Side-chain swaps in an antibody against a DUF3310 domain-containing protein

The target, a DUF3310 domain-containing protein: MTDNVNHPDHYTQAGIECIDAISAATINKHGIQSVCVANVIKYLWRYEKKNGLEDVKKARWYLERLVLELEAKNAFS

The starting antibody Fv: VH: QVQLVQSGAEVKKPGASVKVSCKAFGYTFTDYYMHWVRQAPGQGLEWVGWIDPDLGLTNYAQKFQGRVTMTRDTSISTAYMELSRLRSDDTAVYYCARAEYPFLGMDIWGQGTMVTVSS VL: DIQMTQSPSSVSASVGDRVTIACRASESIYNDLNWYQQRPGKAPQLLIYAADKLESGVPSRFSGSGSGTDFTLTINSLQPEDFATYYCQQEYDLPFTFGGGTKLEIK

Co-folded model of the target and the binder:
Amino acid sequence: MTDNVNHPDHYTQAGIECIDAISAATINKHGIQSVCVANVIKYLWRYEKKNGLEDVKKARWYLERLVLELEAKNAFS
Amino acid sequence: QVQLVQSGAEVKKPGASVKVSCKAFGYTFTDYYMHWVRQAPGQGLEWVGWIDPDLGLTNYAQKFQGRVTMTRDTSISTAYMELSRLRSDDTAVYYCARAEYPFLGMDIWGQGTMVTVSS
Amino acid sequence: DIQMTQSPSSVSASVGDRVTIACRASESIYNDLNWYQQRPGKAPQLLIYAADKLESGVPSRFSGSGSGTDFTLTINSLQPEDFATYYCQQEYDLPFTFGGGTKLEIK
């Protein structure tokens, strides 16, 4: 039985949880970059089972925000 | 109508903990970040942190790290903030506030919960 | 942490006046700045997001401008309901931080 409060069906795939994939992808990231990566993964993980195109647009928003952040940091190299 | 309704005022002694609740109405609770912001009497606003109610992921301001825990119960559309090891300078009104994107402003605020810490 | 400095800390003005409030960030925050209004005894209300965009339902006499480190909130033709405290807030980097507030009082 799926625990929809803590482990909703749209966040479990191939025997792993979305939060575990987020943890792996953000393990050495902090601040805004970590937030952006986490949300890109979250919205790409869930879109087919939840909000479809709207979730993909949300993922794009966070990815574009991450690009901006990285471009700002690279201006000092 | 979209609104956030917070639990009632609390009076605590130093060293205790407080848990404030924030119940969401009129919108999909898991589609919005929930921020917590406090305001000491006669002072300005201070960001405490946020929770993504969908995944339960949190981020706290460094000064509260280790003392604050933000949780939620999606079955009743309610967010919680617990602050431990209270001291007198934690006396403040604590607000919950939602945001669709954490970078585009907090559009709906709760009414605030006064937490008074006195010996 | 990004420090947000508001000036002035208070201002007295009359109904019908034009008022400007300044907010300065300790480093560039691009356009990731919000303005909030707080009436006495009430929760804050979002006025302006992304430096210059009016939140739905906010009167057009409010406007925001600026980018980078220097930002301004302008209130044209003050109304009685505009006497409140105004806060800027950056959302560029964590932790999010607020300016110290500007109290707008009736003269």

The site was mostly helical, with a basic patch (Lys42, Arg46, Lys50), nonpolar side chains (Ile19, Ile22, Ile32, Val35), and a stretch bearing Trp61, Tyr62, Arg65 and Glu69. Antibody residues are marked heavy or light and numbered sequentially along each chain; unmarked residues belong to the target. All structures and effects on binding described here were predicted by a model, and none was measured in a laboratory.

Each step altered the template, meaning the best design so far. The first swap, heavy Y101W, replaced a CDR-H3 tyrosine that rested against Trp61 and Tyr62. The predicted effect was positive, and the variant became the template. The tryptophan reached Ile32 and Val35 and kept Tyr62, adding a backbone hydrogen bond to it. Wider nonpolar coverage probably outweighed the losses, which included a salt bridge from light Asp32 to Arg65.

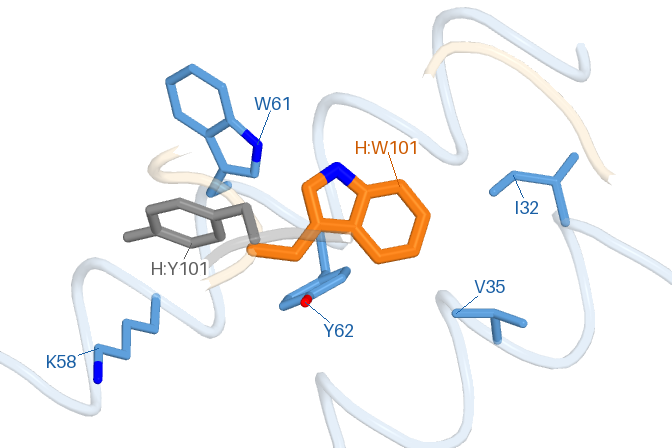
Heavy Y101W, with the old side chain in gray, the new in orange, and target Ile32, Val35, Lys58, Trp61 and Tyr62 in blue. Here and below, any dashes link polar atoms that lie close in one sampled model; the text goes by what most predictions agree on, which may be fewer bonds.

Heavy D52Q changed a CDR-H2 aspartate that formed a salt bridge with Lys42. This was predicted to impair binding severely. The antibody could no longer be placed reliably, suggesting that a longer, neutral amide could not stand in for the carboxylate.

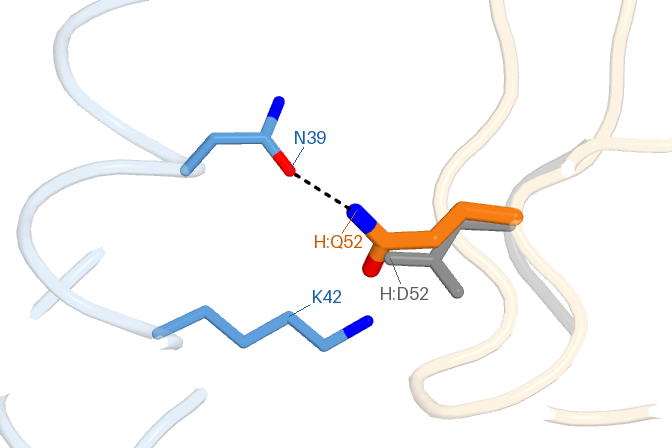
Heavy D52Q with target Asn39 and Lys42.

Nearby, heavy D54Q replaced an aspartate that paired with both Lys42 and Arg46. The modelled interaction got far weaker, and no dependable arrangement of the complex emerged. The basic patch appeared to need negative charge here too.

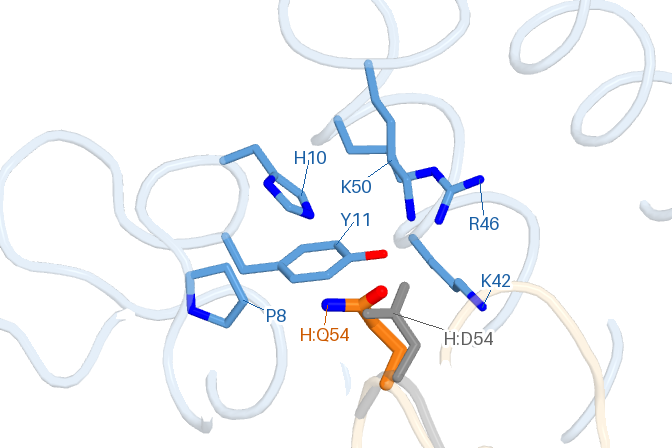
Heavy D54Q laid onto the earlier design's pose, with target Pro8, His10, Tyr11, Lys42, Arg46 and Lys50.

Light D93L put leucine in place of a CDR-L3 aspartate lying near the similarly charged Glu69. The swap was expected to hurt greatly, and it left the binding geometry uncertain. The contacts did not explain this, since removing a like charge would ordinarily ease repulsion.

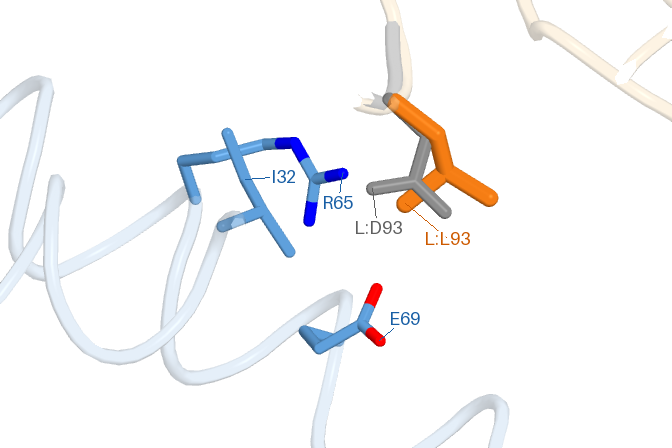
Light D93L laid onto the earlier design's pose, with target Ile32, Arg65 and Glu69.

Heavy P102F exchanged a CDR-H3 proline that touched Trp61 and Tyr62. The modelled interaction got stronger, and the swap entered the template. Phenylalanine itself touched only Trp61, but light Tyr92 gained a hydrogen bond to Glu69, light Asp93 gained one to the Ile32 backbone, and light Leu94 met Ile32. Removing proline's backbone constraint may have let the neighboring loops settle.

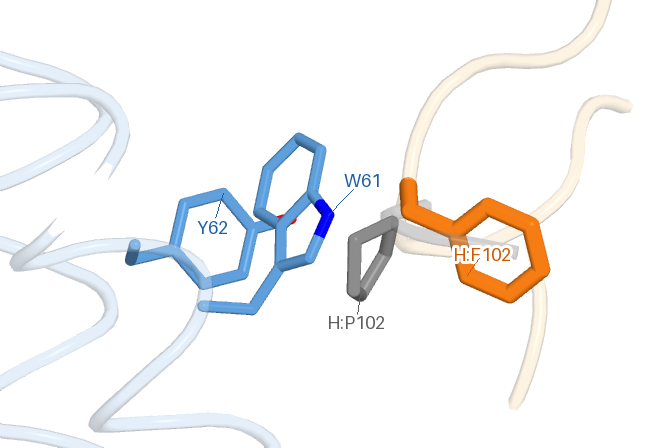
Heavy P102F with target Trp61 and Tyr62.

The next step, heavy A99T, enlarged a CDR-H3 residue with no lasting target contact. Its predicted effect was negative. Threonine made no such contact either, while light Leu94 lost Ile32 and Val35 and light Asp32 regained its bridge to Arg65. The branched side chain may have shifted the loops indirectly.

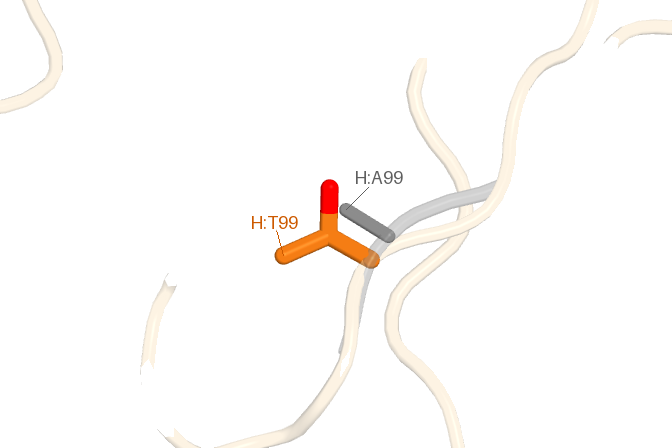
Heavy A99T, with no target residue close enough to draw.

Light Y92H replaced a tyrosine that lay against Arg65, made a backbone hydrogen bond to it, and hydrogen-bonded to Glu69. Binding was predicted to be badly impaired. Histidine hydrogen-bonded to Arg65 but lost the packing and the link to Glu69, and CDR-H3 contacts rearranged. It was probably too short to serve both target residues.

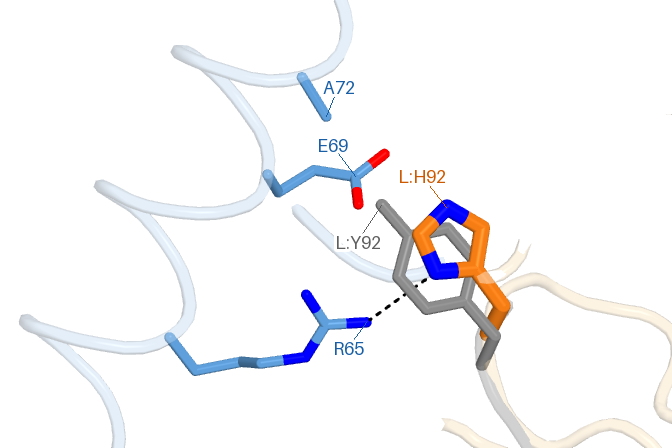
Light Y92H with target Arg65, Glu69 and Ala72.

In CDR-H1, heavy Y33A removed a tyrosine that hydrogen-bonded to Asn39 and Tyr62. The predicted effect was strongly negative, with no trustworthy placement of the antibody. Alanine has neither ring nor hydroxyl, so a link between two target helices was presumably lost.

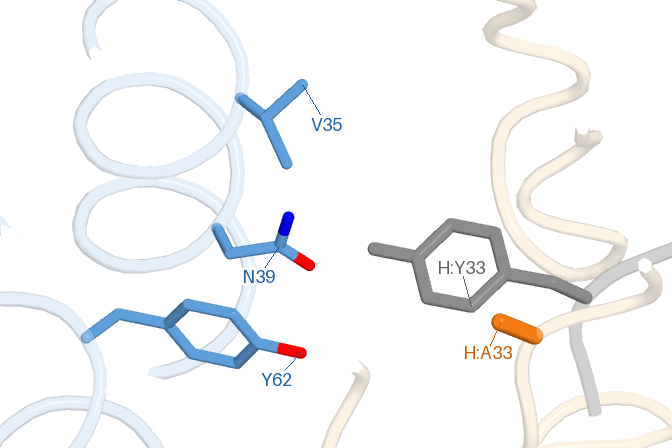
Heavy Y33A with target Val35, Asn39 and Tyr62.

Light L94D changed a leucine nestled against Gly31, Ile32 and Val35. The modelled interaction became much weaker. Aspartate only grazed Gly31, and the heavy chain gained polar contacts with Arg46 and Lys50 while losing contacts to Val35, Lys42 and Tyr62. A carboxylate, costly to strip of water, likely suited this nonpolar patch poorly.

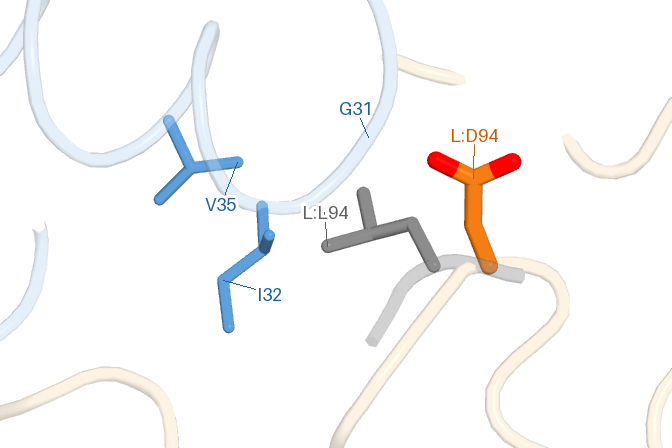
Light L94D with target Gly31, Ile32 and Val35.

Heavy F102W enlarged the ring that leaned on Trp61. Predicted binding was essentially unchanged, so the template kept phenylalanine. Tryptophan touched the same partner, and its extra area apparently added nothing.

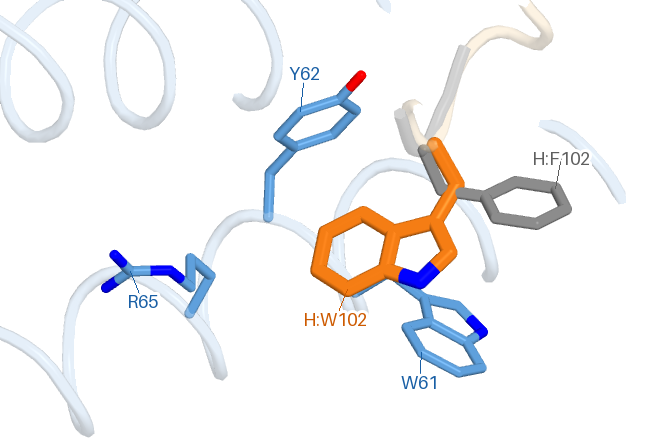
Heavy F102W with target Trp61, Tyr62 and Arg65.

Heavy F102D replaced that same ring beside Trp61 with a small acid. This was predicted to improve binding and was carried into the template. Aspartate still lay against Trp61 and formed no new salt bridge, so the contacts left the gain unexplained. An aromatic ring was evidently unnecessary here.

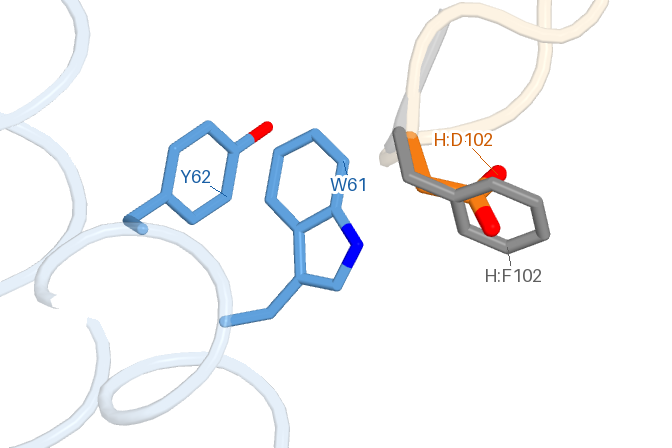
Heavy F102D with target Trp61 and Tyr62.

Light D93M altered the aspartate near Glu69, which by now touched Ile32 and hydrogen-bonded to its backbone. The swap was expected to hurt substantially. Methionine found no lasting contact, and light Leu94 slipped off Val35. Like the leucine tried earlier, it lacks a strong hydrogen-bond acceptor, suggesting that this position called for a short polar group.

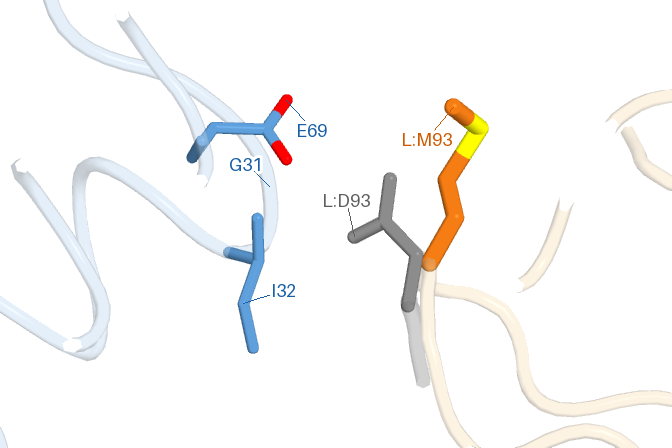
Light D93M with target Gly31, Ile32 and Glu69.

Light Y92R exchanged the tyrosine that engaged Arg65 and Glu69. The predicted effect was neutral, and the template stood. Arginine kept the packing and backbone bond to Arg65 and, unlike histidine, reached Glu69, forming a salt bridge. Repulsion from Arg65 and a lost contact between light Tyr30 and Leu68 may have cancelled any benefit.

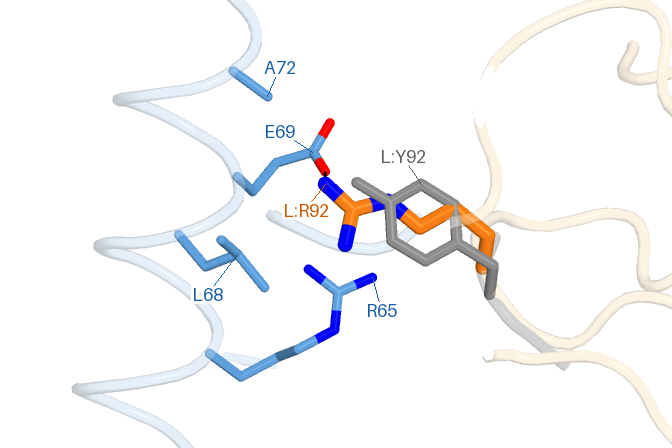
Light Y92R with target Arg65, Leu68, Glu69 and Ala72.

Heavy F103H replaced a CDR-H3 phenylalanine seated against Ile32 and Trp61. The modelled interaction weakened. Histidine traded both contacts for a hydrogen bond to Tyr62, which probably did not repay the lost nonpolar packing.

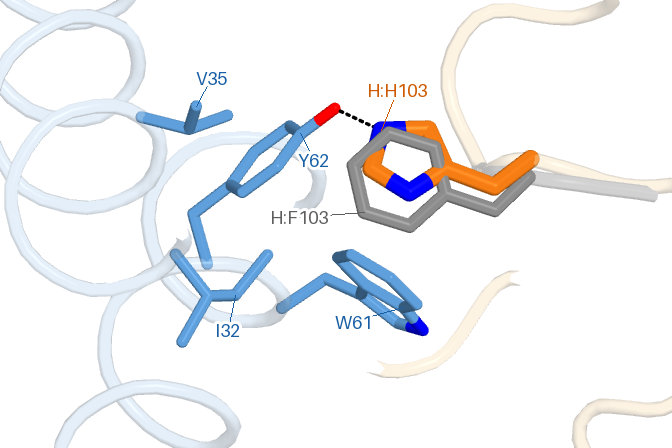
Heavy F103H with target Ile32, Val35, Trp61 and Tyr62.

Heavy T58A trimmed a CDR-H2 threonine that had no consistent target partner. It was expected neither to help nor to hurt and was not kept. Alanine also stayed clear of the target, and contact with Ile22 passed from heavy Leu57 to heavy Leu55, apparently an even exchange.

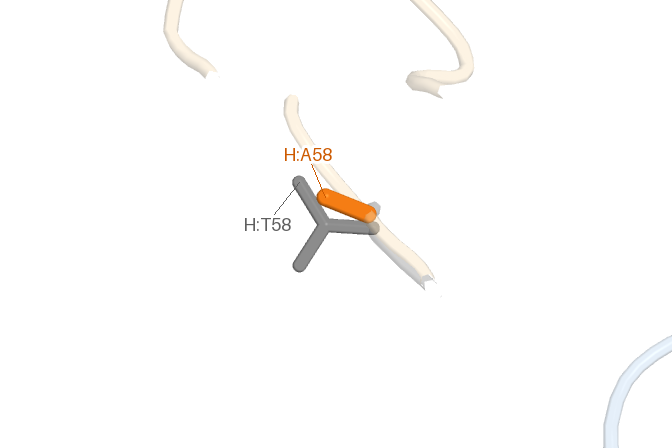
Heavy T58A, with no target residue near enough to show.

Heavy N59S shortened an asparagine that just brushed Val35. Predicted binding stayed about level, and the template was retained. Serine lost that contact, which had probably contributed little.

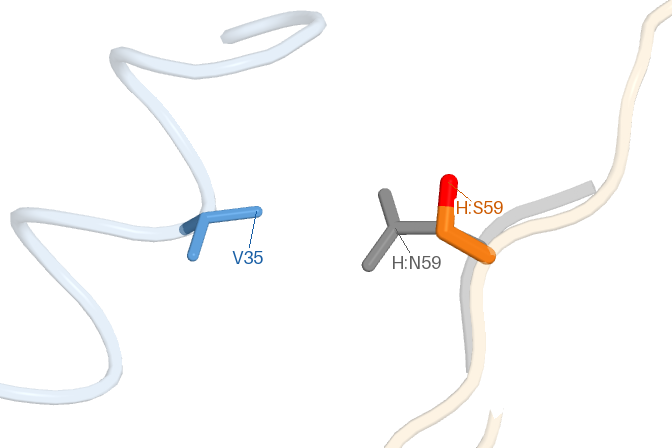
Heavy N59S with target Val35.

The best design overall carried heavy Y101W+P102D. Its predicted binding was far better than that of the starting antibody, although confidence in the modelled interface was only moderate.

Its sequence: VH: QVQLVQSGAEVKKPGASVKVSCKAFGYTFTDYYMHWVRQAPGQGLEWVGWIDPDLGLTNYAQKFQGRVTMTRDTSISTAYMELSRLRSDDTAVYYCARAEWDFLGMDIWGQGTMVTVSS VL: DIQMTQSPSSVSASVGDRVTIACRASESIYNDLNWYQQRPGKAPQLLIYAADKLESGVPSRFSGSGSGTDFTLTINSLQPEDFATYYCQQEYDLPFTFGGGTKLEIK

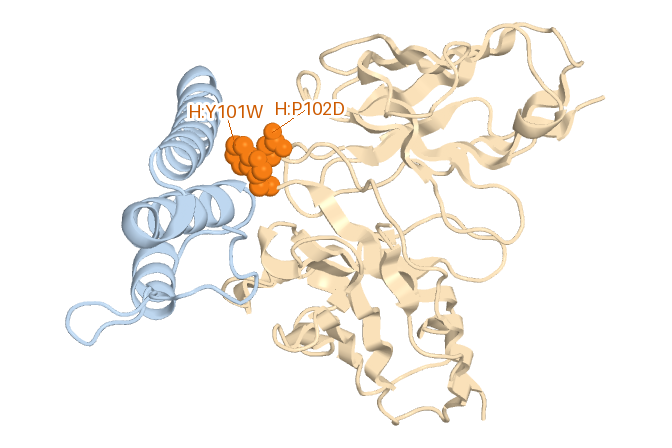
The whole final complex, with the target pale blue, the antibody pale orange, and side chains that differ from the start as orange spheres.

For this target, the predictions favor aspartates at heavy 52 and 54 facing the basic patch, and tyrosine at heavy 33 bonding to Asn39 and Tyr62. They favor large nonpolar rings in CDR-H3: heavy Trp101, which ended up against Lys58, Trp61 and Tyr62, and heavy Phe103 against Ile32 and Trp61. Between them, at heavy 102, aspartate is preferred to aromatics or proline. In CDR-L3, they favor a side chain at light 92 long enough to span Arg65 and Glu69 (tyrosine or arginine), aspartate at light 93 for the Ile32 backbone, and leucine at light 94 over Ile32 and Val35.

Heavy 58 and 59 tolerated smaller residues. The predictions argue against neutralizing the CDR-H2 acids, truncating heavy Tyr33, enlarging heavy Ala99, placing polar groups at heavy 103 or light 94, or making light Asp93 nonpolar merely because a like charge lies nearby.